Biochemist: This site poses a mixed chemical problem. One target helix shows several lysines with hydrophobic side chains among them, while the loops nearby carry an aspartate, glycines and a tyrosine. How can one small protein satisfy both charge and grease? The target is the mercuric transport protein periplasmic component from Crenothrix polyspora, and the binder is an 88-residue minibinder.
Target sequence: MKNIIFLLLLTQSGFLFAAEQSVVLSIPGMDCPVCPITIKKSLQKVAGVKSVDVSYESKTAAVTFDDQLSGLPDLLKATENVGYSSNLQDGKK
Starting binder, our first working design: SEAEEAMELLNDTLDELGEQFPKLRKVFRKVKRIVKRKAGGKLRRPLLRRIPEIAYEEAEKAEGNGNEDEVVEKIEEKIDEEIEKAEG

Structure prediction before any mutation:
Amino acid sequence: MKNIIFLLLLTQSGFLFAAEQSVVLSIPGMDCPVCPITIKKSLQKVAGVKSVDVSYESKTAAVTFDDQLSGLPDLLKATENVGYSSNLQDGKK
Amino acid sequence: SEAEEAMELLNDTLDELGEQFPKLRKVFRKVKRIVKRKAGGKLRRPLLRRIPEIAYEEAEKAEGNGNEDEVVEKIEEKIDEEIEKAEG
């Protein structure tokens, strides 16, 4: 009984290490045909980023990342460091 | 170093431009050499955005006439202007 509970706790801890988060960044300065490429490359270099999907039509970047290696501030800084200010896409007002 | 990381990012960006626009790949390759020569240790935020824009814009304008050497020379001139802005 006790050993089974301990094994279950170990399993839950291993599951938590697979923490993957997705965010969508709004990038209003994406106004040129090469902008998506520069933005994608800047985000791909952030630690833990697993995928980047840039949409020129909506001026957004969907980023999937390991939230134990990086966070939203790191993503925002990465695009700003290549000249593209970005924000989390949730501001309607 | 930070300068090496910035140069790597720009090189990766120019390489992908060459993948998406194969006819312009030689132009983007020459731009990589120009940037390494002129800005290797001084690459900053405005250049990371502007250099790919300049390279694509000038190369696209010239695609209709095919004068690669003139295109590269124009790109180099505009890169020099951007470097001066970043330094001053």
């Amino acid at each position: 009984m006790k050993n089974i509970i301990f094994l279950l706790l170990l399993t839950q801890s291993g599951f938590l290490f697979a923490a993957e988060q997705s965010v969508v960044l709004s990038i209003p300065g994406m106004d040129c045909p090469v902008c998506p490429i520069t933005i994608k490359k800047s985000l791909q270099k952030v630690a833990g980023v697993k995928s980047v999907d840039v949409s020129y039509e909506s001026k957004t970047a969907a980023v999937t990342f390991d939230d134990q290696l990086s966070g939203l501030p790191d993503l925002l800084k990465a695009t700003e460091n290549v000249g593209y200010s970005s924000n989390l896409q949730d501001g309607k007002k | 170093s930070e300068a090496e990381e910035a140069m790597e990012l720009l090189n990766d960006t120019l390489d992908e431009l060459g993948e998406q626009f194969p006819k312009l790949r030689k132009v983007f390759r020459k731009v990589k050499r120009i940037v390494k020569r002129k800005a290797g240790g001084k690459l900053r935020r405005p250049l990371l955005r502007r250099i790919p824009e300049i390279a694509y814009e000038e190369a696209e304008k010239a695609e209709g006439n095919g004068n690669e050497d003139e295109v590269v020379e124009k790109i180099e001139e505009k890169i020099d202007e951007e470097i001066e802005k970043a330094e001053g």

Structural biologist: Both the structures and the verdicts here are computed: they reflect predicted interface quality, and no experiment stands behind them. The binder meets the target through its helices 1 and 3.

Biochemist: Take E5M first. Glu5 sits on binder helix 1 without a lasting target contact. What does replacing its charge with a flexible, uncharged side chain do?

Structural biologist: E5M is predicted to be harmless, with about the same result, so the working design stays as it was. Met5 finds no lasting contact either. A side chain outside the interface probably has little to gain or lose.

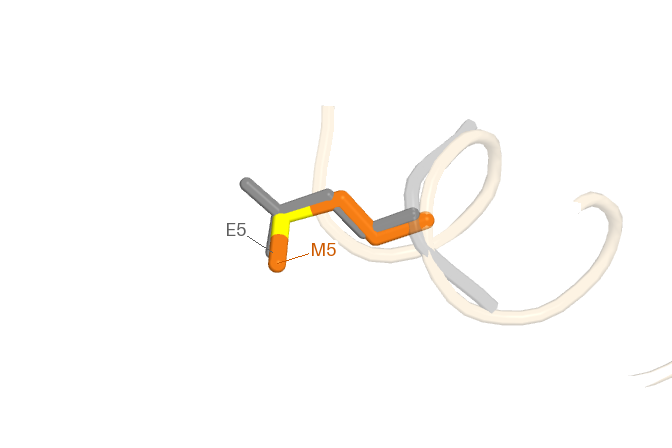
Close-up of E5M, with the old side chain gray and the new one orange; no target residue is near enough to be drawn. Only one of the repeated predictions is pictured each time, with dashes for its possible hydrogen bonds; the text counts only contacts that most of the models share.

Biochemist: Next is E8S+L9V+G88Q. On helix 1, Glu8 forms a salt bridge with the target's Lys45, and Leu9 lies against target Lys41, Ser42, Lys45 and Val82. Gly88, at the chain's end, touches nothing.

Structural biologist: This mutant is predicted to bind better and becomes the working design. Ser8 replaces the salt bridge with a hydrogen bond to Lys45, Val9 covers the same four residues, and Gln88 remains free. Elsewhere, binder Glu2 gains a salt bridge with target Lys77 and a backbone hydrogen bond to Asn81, though binder Glu16 loses its salt bridge with Lys40. The new Glu2 contacts may help, but the three edits can't be credited separately.

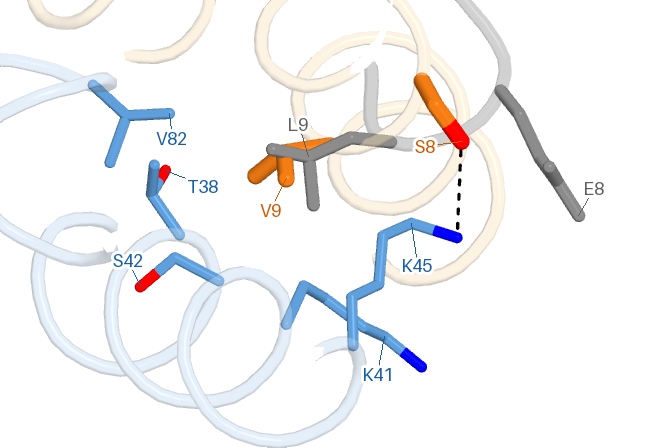
Close-up of E8S and L9V beside target Thr38, Lys41, Ser42, Lys45 and Val82.

Biochemist: What about E2N+R49K+E53R? Arg49, on helix 3, bridges to target Asp31 and hydrogen-bonds to the backbone of Gly29. Glu53 sits near that same aspartate, like charge facing like.

Structural biologist: It is predicted to be tolerated, neither better nor worse overall, and isn't carried forward. Asn2 keeps the backbone hydrogen bond to Asn81 but loses Lys77. Lys49 still lies against target Gly83 and Tyr84, yet gives up Asp31 and Gly29. Arg53 makes its own salt bridge with Asp31, which may offset the loss at 49.

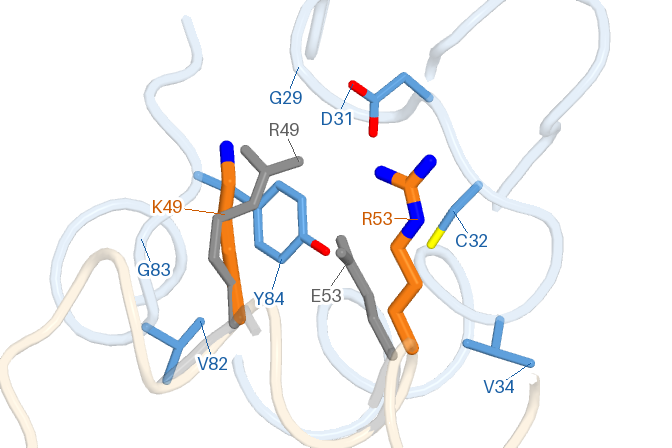
Close-up of R49K and E53R with target Gly29, Asp31, Cys32, Val34, Val82, Gly83 and Tyr84.

Biochemist: Now S8Q+V9I+R45H. The first two edits lengthen helix 1 side chains; the third replaces a helix 3 arginine resting against target Asn81.

Structural biologist: The mutant is predicted to bind worse, so the working design stands. Gln8 touches Lys45 without the hydrogen bond, and Ile9 reaches the same residues as Val9. His45 spreads over Asn81, Val82 and Gly83. Meanwhile Glu2 loses its contacts with Lys77 and Asn81, a likely cost, though no single edit can be blamed.

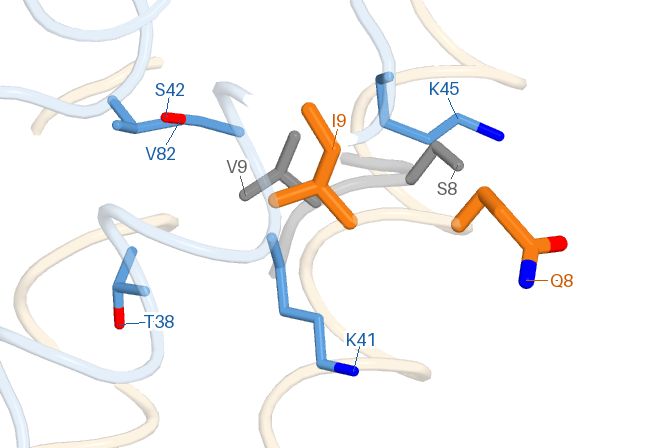
Close-up of S8Q and V9I near target Thr38, Lys41, Ser42, Lys45 and Val82.

Biochemist: Q20R comes alone. Gln20 is on helix 1 and only grazes the target's Ile37. Does a longer, charged side chain matter there?

Structural biologist: Q20R is predicted to be helpful, and it joins the working design. Its own contacts don't explain why: Arg20 has no lasting hold on the target. Binder Glu16 does regain its salt bridge with Lys40, and that extra charge pairing may contribute.

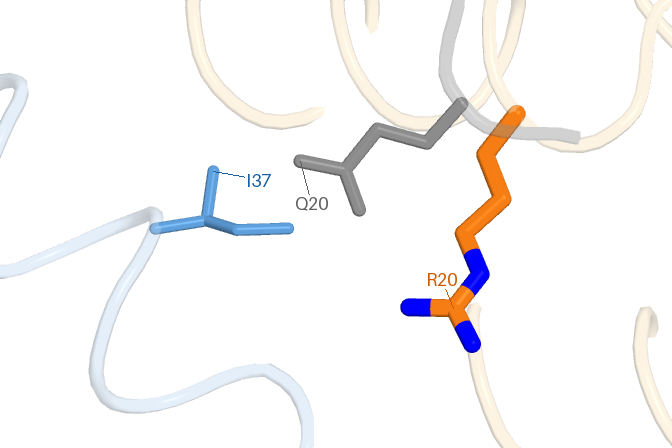
Close-up of Q20R beside target Ile37.

Biochemist: Then E2Q+E5L+V9H, all on helix 1. Glu2 uses its backbone to hydrogen-bond to Asn81, Glu5 brushes that residue, and Val9 covers its usual four.

Structural biologist: This one is predicted to be strongly damaging and is dropped. Gln2 still hydrogen-bonds to Asn81, though not through its backbone, while Leu5 touches nothing. His9 keeps Lys45 and Val82 but loses Lys41 and Ser42; a polar ring may suit this partly greasy spot less than valine does. The Glu16 bridge to Lys40 also goes. The edits remain entangled.

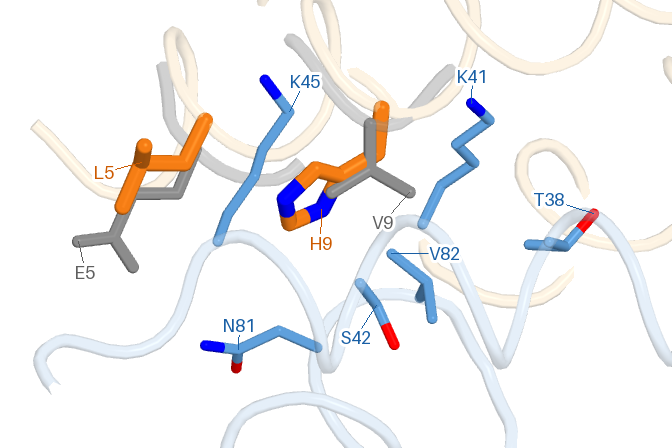
Close-up of E5L and V9H with target Thr38, Lys41, Ser42, Lys45, Asn81 and Val82.

Biochemist: How does E2M+A6L+V9I fare? Here three helix 1 positions receive hydrophobic side chains, and Ala6 starts with only a light touch on target Asn81 and Val82.

Structural biologist: Worse binding is predicted, and the working design is unchanged. Met2 loses the backbone hydrogen bond to Asn81, Leu6 presses against that residue, and Ile9 matches Val9's contacts. Arg49 even gains a hydrogen bond to the backbone of Gly83. The contacts point both ways and don't settle the cause.

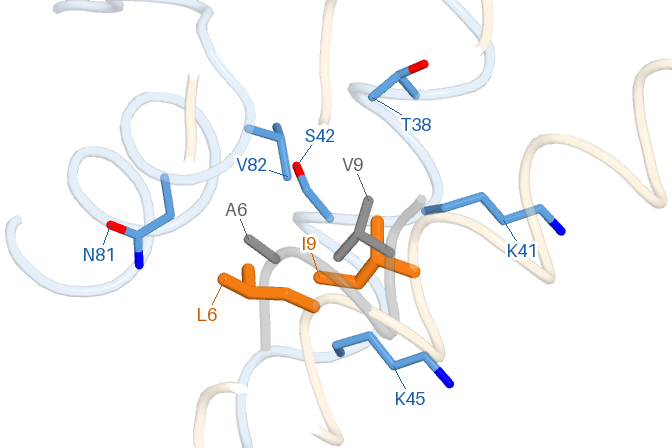
Close-up of A6L and V9I near target Thr38, Lys41, Ser42, Lys45, Asn81 and Val82.

Biochemist: Consider V9Y+R45K+R49F. Two helix 3 arginines change: Arg45, which now bridges to target Glu80, and Arg49, paired with Asp31.

Structural biologist: The mutant is predicted to bind far worse, and it isn't kept. The model finds no reliable placement on the target, so the new contacts can't be read. Phe49 has no charge to pair with Asp31, a plausible part of the failure, but Tyr9 and Lys45 arrive with it.

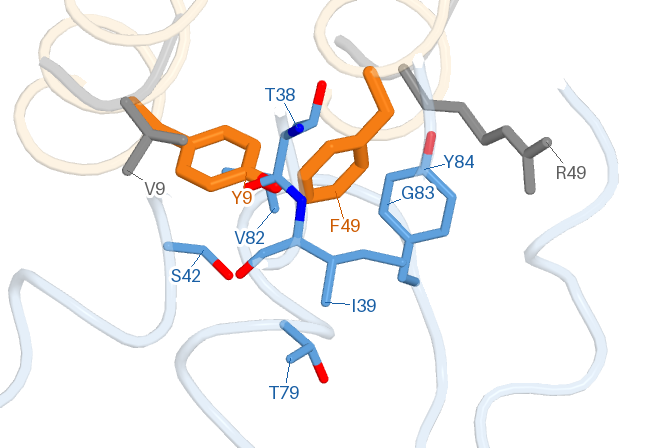
Close-up of V9Y and R49F, laid onto the earlier design's pose, with target Thr38, Ile39, Ser42, Thr79, Val82, Gly83 and Tyr84.

Biochemist: E5M returns, this time with Arg20 in the background. Glu5 lightly touches Asn81 here.

Structural biologist: Again it is predicted to be tolerated, with essentially no change and nothing to carry forward. Met5 now rests on target Lys45, while Glu2 loses its side contact with Asn81. One small gain and one small loss may simply cancel.

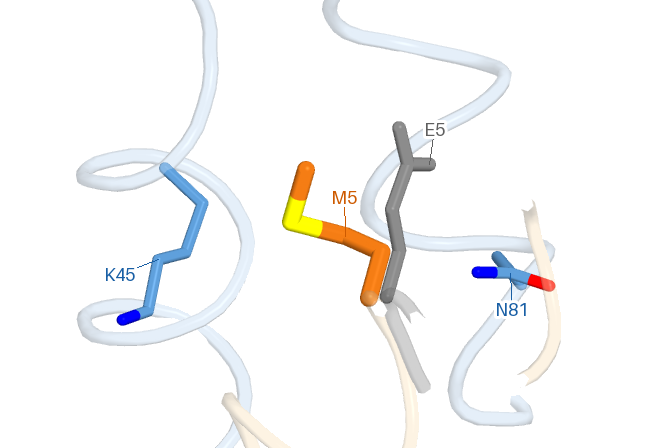
Close-up of E5M beside target Lys45 and Asn81.

Biochemist: What follows from E16R+R49F+E53D? Glu16 bridges to target Lys40 and Lys41 from helix 1, so the first edit reverses its charge.

Structural biologist: It is predicted to be severely harmful; the working design remains. No trustworthy docked arrangement emerges. Arg16 would bring positive charge toward lysines, which probably repels, but the loss of Arg49 and the shorter Asp53 could matter too.

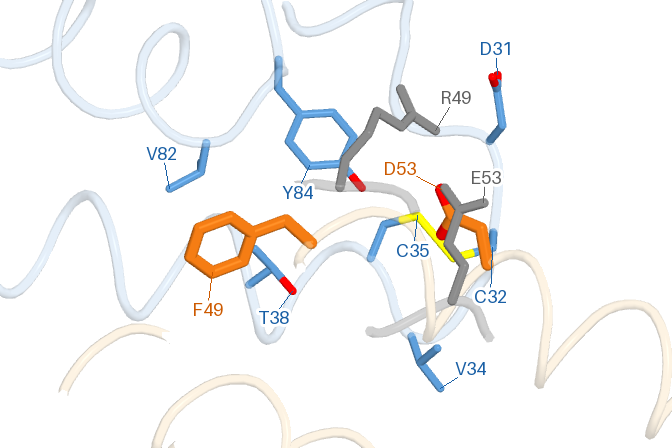
Close-up of R49F and E53D with target Asp31, Cys32, Val34, Cys35, Thr38, Val82 and Tyr84.

Biochemist: E53M isolates one helix 3 position. Glu53 lies against target Cys32 and Val34, with its charge uncomfortably near Asp31. Does neutral methionine improve matters?

Structural biologist: No, E53M is predicted to be damaging, and Glu53 stays. Met53 touches the same Cys32 and Val34, and the like-charge clash is gone, so the listed contacts leave the decline unexplained.

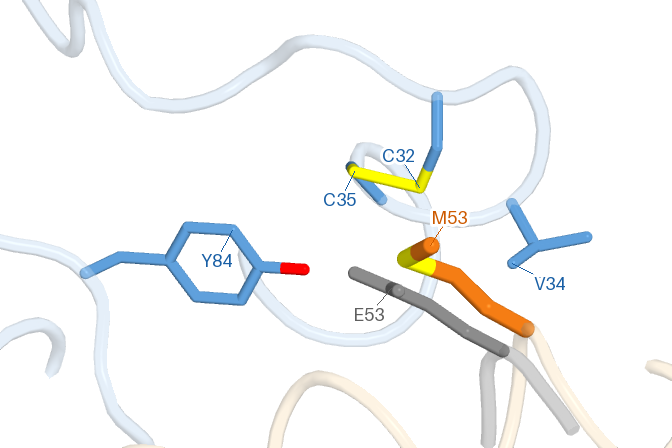
Close-up of E53M near target Cys32, Val34, Cys35 and Tyr84.

Biochemist: And R45H+L48F+E53Y, which puts three rings on helix 3? Leu48 starts with only slight contact to Asn81 and Val82.

Structural biologist: Predicted binding is worse, and none of the three is adopted. His45 exchanges the Glu80 salt bridge for a hydrogen bond to Asn81. Phe48 meets Val82 more firmly, and Tyr53 adds Pro33 to Cys32 and Val34. Yet binder Pro52 loses Val34, and Ser8 loses its side contact with Lys45. The bulkier rings may disturb their neighbors.

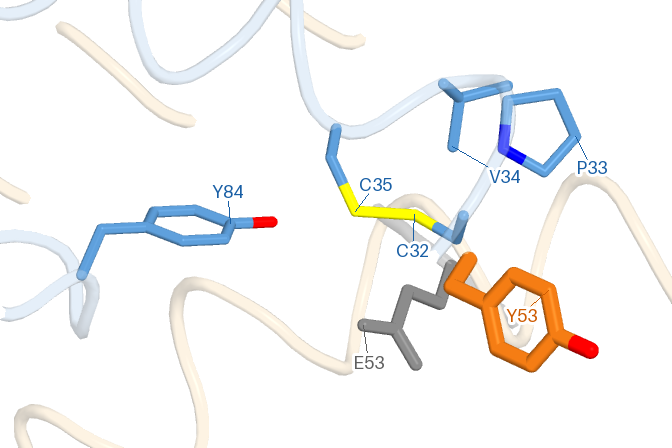
Close-up of E53Y with target Cys32, Pro33, Val34, Cys35 and Tyr84.

Biochemist: V9Y+L48I+R49M tests tyrosine at 9 again, along with an uncharged residue at 49.

Structural biologist: This mutant is predicted to be highly damaging, leaving the working design in place. Once more the model can't place the binder dependably. Met49 cannot replace arginine's charge opposite Asp31, which may weigh heavily, although the other two edits aren't cleared.

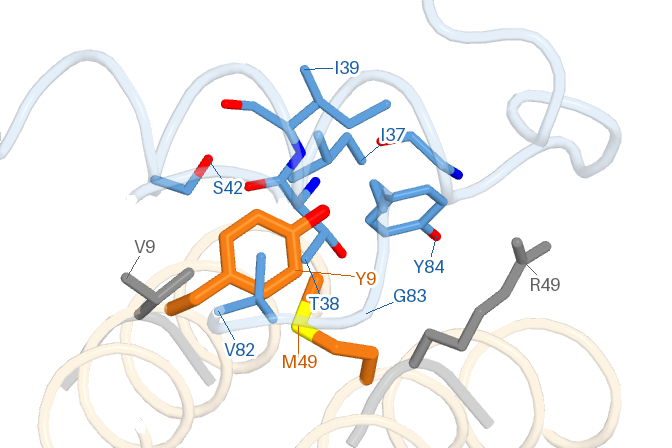
Close-up of V9Y and R49M, laid onto the earlier design's pose, with target Cys35, Ile37, Thr38, Ile39, Ser42, Val82, Gly83 and Tyr84.

Biochemist: Next, E2M+T13V+L48A. Thr13, on helix 1, lies against target Ile37 and Thr38.

Structural biologist: It is predicted to be advantageous and becomes the new working design. Met2 retains the backbone hydrogen bond and contact with Asn81. Val13 keeps its partners and adds Lys41, while little Ala48 settles against Val82. Leu17 loses Val34. Valine's greater hydrophobicity may suit Ile37, but the gain belongs to the set.

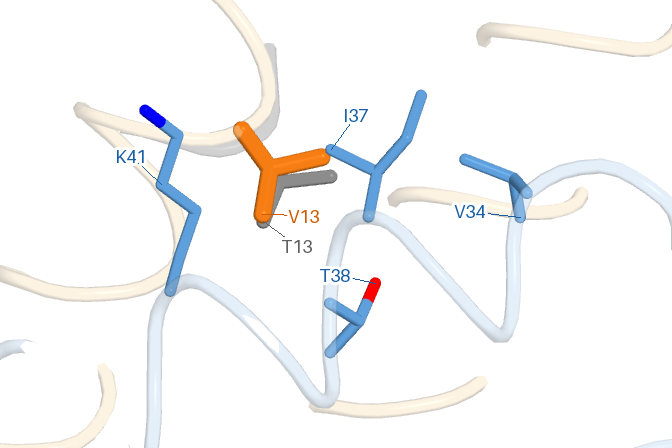
Close-up of T13V beside target Val34, Ile37, Thr38 and Lys41.

Biochemist: From there, E5V+A48M+E53D. Does more bulk at 48 help, with a shorter acid at 53?

Structural biologist: The set is predicted to bind worse, so it is set aside. Val5 merely brushes Lys45 and Asn81, and Met48 still meets Val82. Asp53 has only a faint hold on Cys32 and Val34, perhaps because it is shorter. Glu16 also loses Lys40, so the blame stays shared.

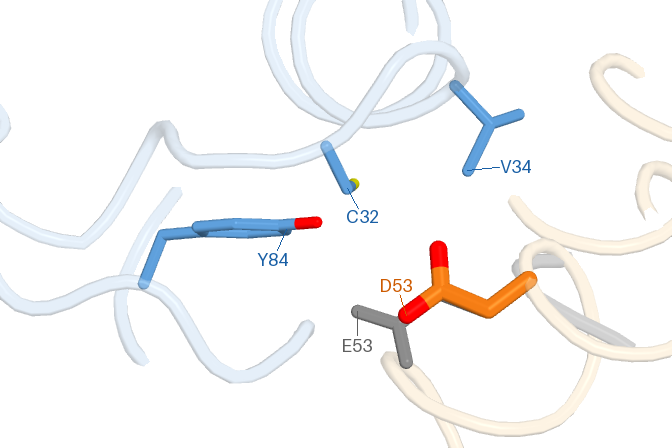
Close-up of E53D with target Cys32, Val34 and Tyr84.

Biochemist: D12T+R49M+P52S touches both helices. Asp12 bridges to target Lys45, Arg49 to Asp31, and Pro52 rests on Val34.

Structural biologist: A large loss is predicted, and the working design holds. The binder has no dependable position in the model. Both Thr12 and Met49 remove a charge that had an opposite partner, a likely weakness, but the edits can't be separated.

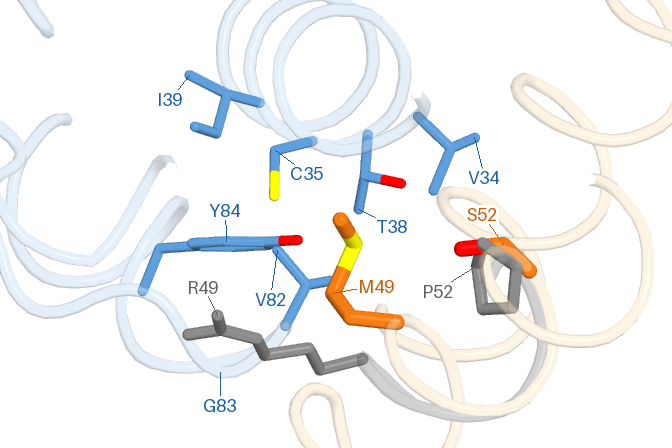
Close-up of R49M and P52S, laid onto the earlier design's pose, with target Val34, Cys35, Thr38, Ile39, Val82, Gly83 and Tyr84.

Biochemist: Finally, E5D+L17H+R49A. Leu17 brushes target Val34 and Ile37 from helix 1, and Arg49 is cut back to alanine.

Structural biologist: That too is predicted to be profoundly harmful and isn't retained. The docked arrangement is again unreliable. Ala49 is too short and uncharged to reproduce arginine's pairing with Asp31, though His17 may also hurt beside hydrophobic residues.

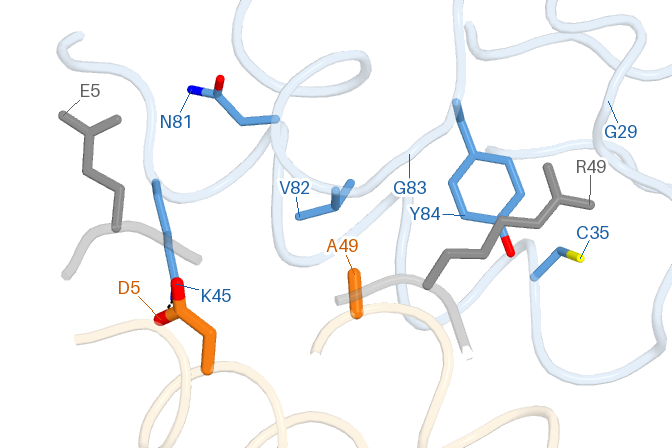
Close-up of E5D and R49A with target Gly29, Cys35, Lys45, Asn81, Val82, Gly83 and Tyr84.

Biochemist: Which design stands as the overall best?

Structural biologist: The one carrying E2M+E8S+L9V+T13V+Q20R+L48A+G88Q, predicted to bind far better than the start.
Final binder sequence: SMAEEAMSVLNDVLDELGERFPKLRKVFRKVKRIVKRKAGGKLRRPLARRIPEIAYEEAEKAEGNGNEDEVVEKIEEKIDEEIEKAEQ

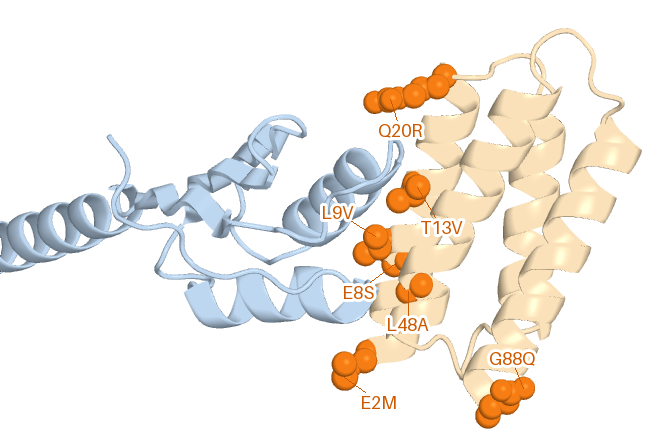
The whole final complex, target pale blue and binder pale orange, with side chains that differ from the start shown as orange spheres.

Biochemist: So what does this target want from a binder?

Structural biologist: The predictions favor acids on helix 1 facing the lysines: Asp12 toward Lys45, and Glu16 toward Lys40 and Lys41. Between them, compact valines suit positions 9 and 13. At 9, isoleucine, histidine and tyrosine appear only in losing sets, so bulk or polarity there looks risky, though unproven. Ser8 works alongside Val9, and Arg20 is the one clear single-edit gain.

On helix 3, keep a positive charge at 49 for Asp31. Every set with phenylalanine, methionine or alanine there fails badly, while lysine is tolerated when Arg53 comes with it. Arg45 can pair with Glu80, and small Ala48 fits near Val82; larger replacements at 48 appear only in losing sets. Keep Glu53 beside Arg49, since methionine alone is harmful, even if the reason is unclear. Position 5 accepts methionine but offers no gain. Met2 appears in both a better and a worse set, so its value depends on its companions. Above all, avoid stripping away charges that already have opposite partners.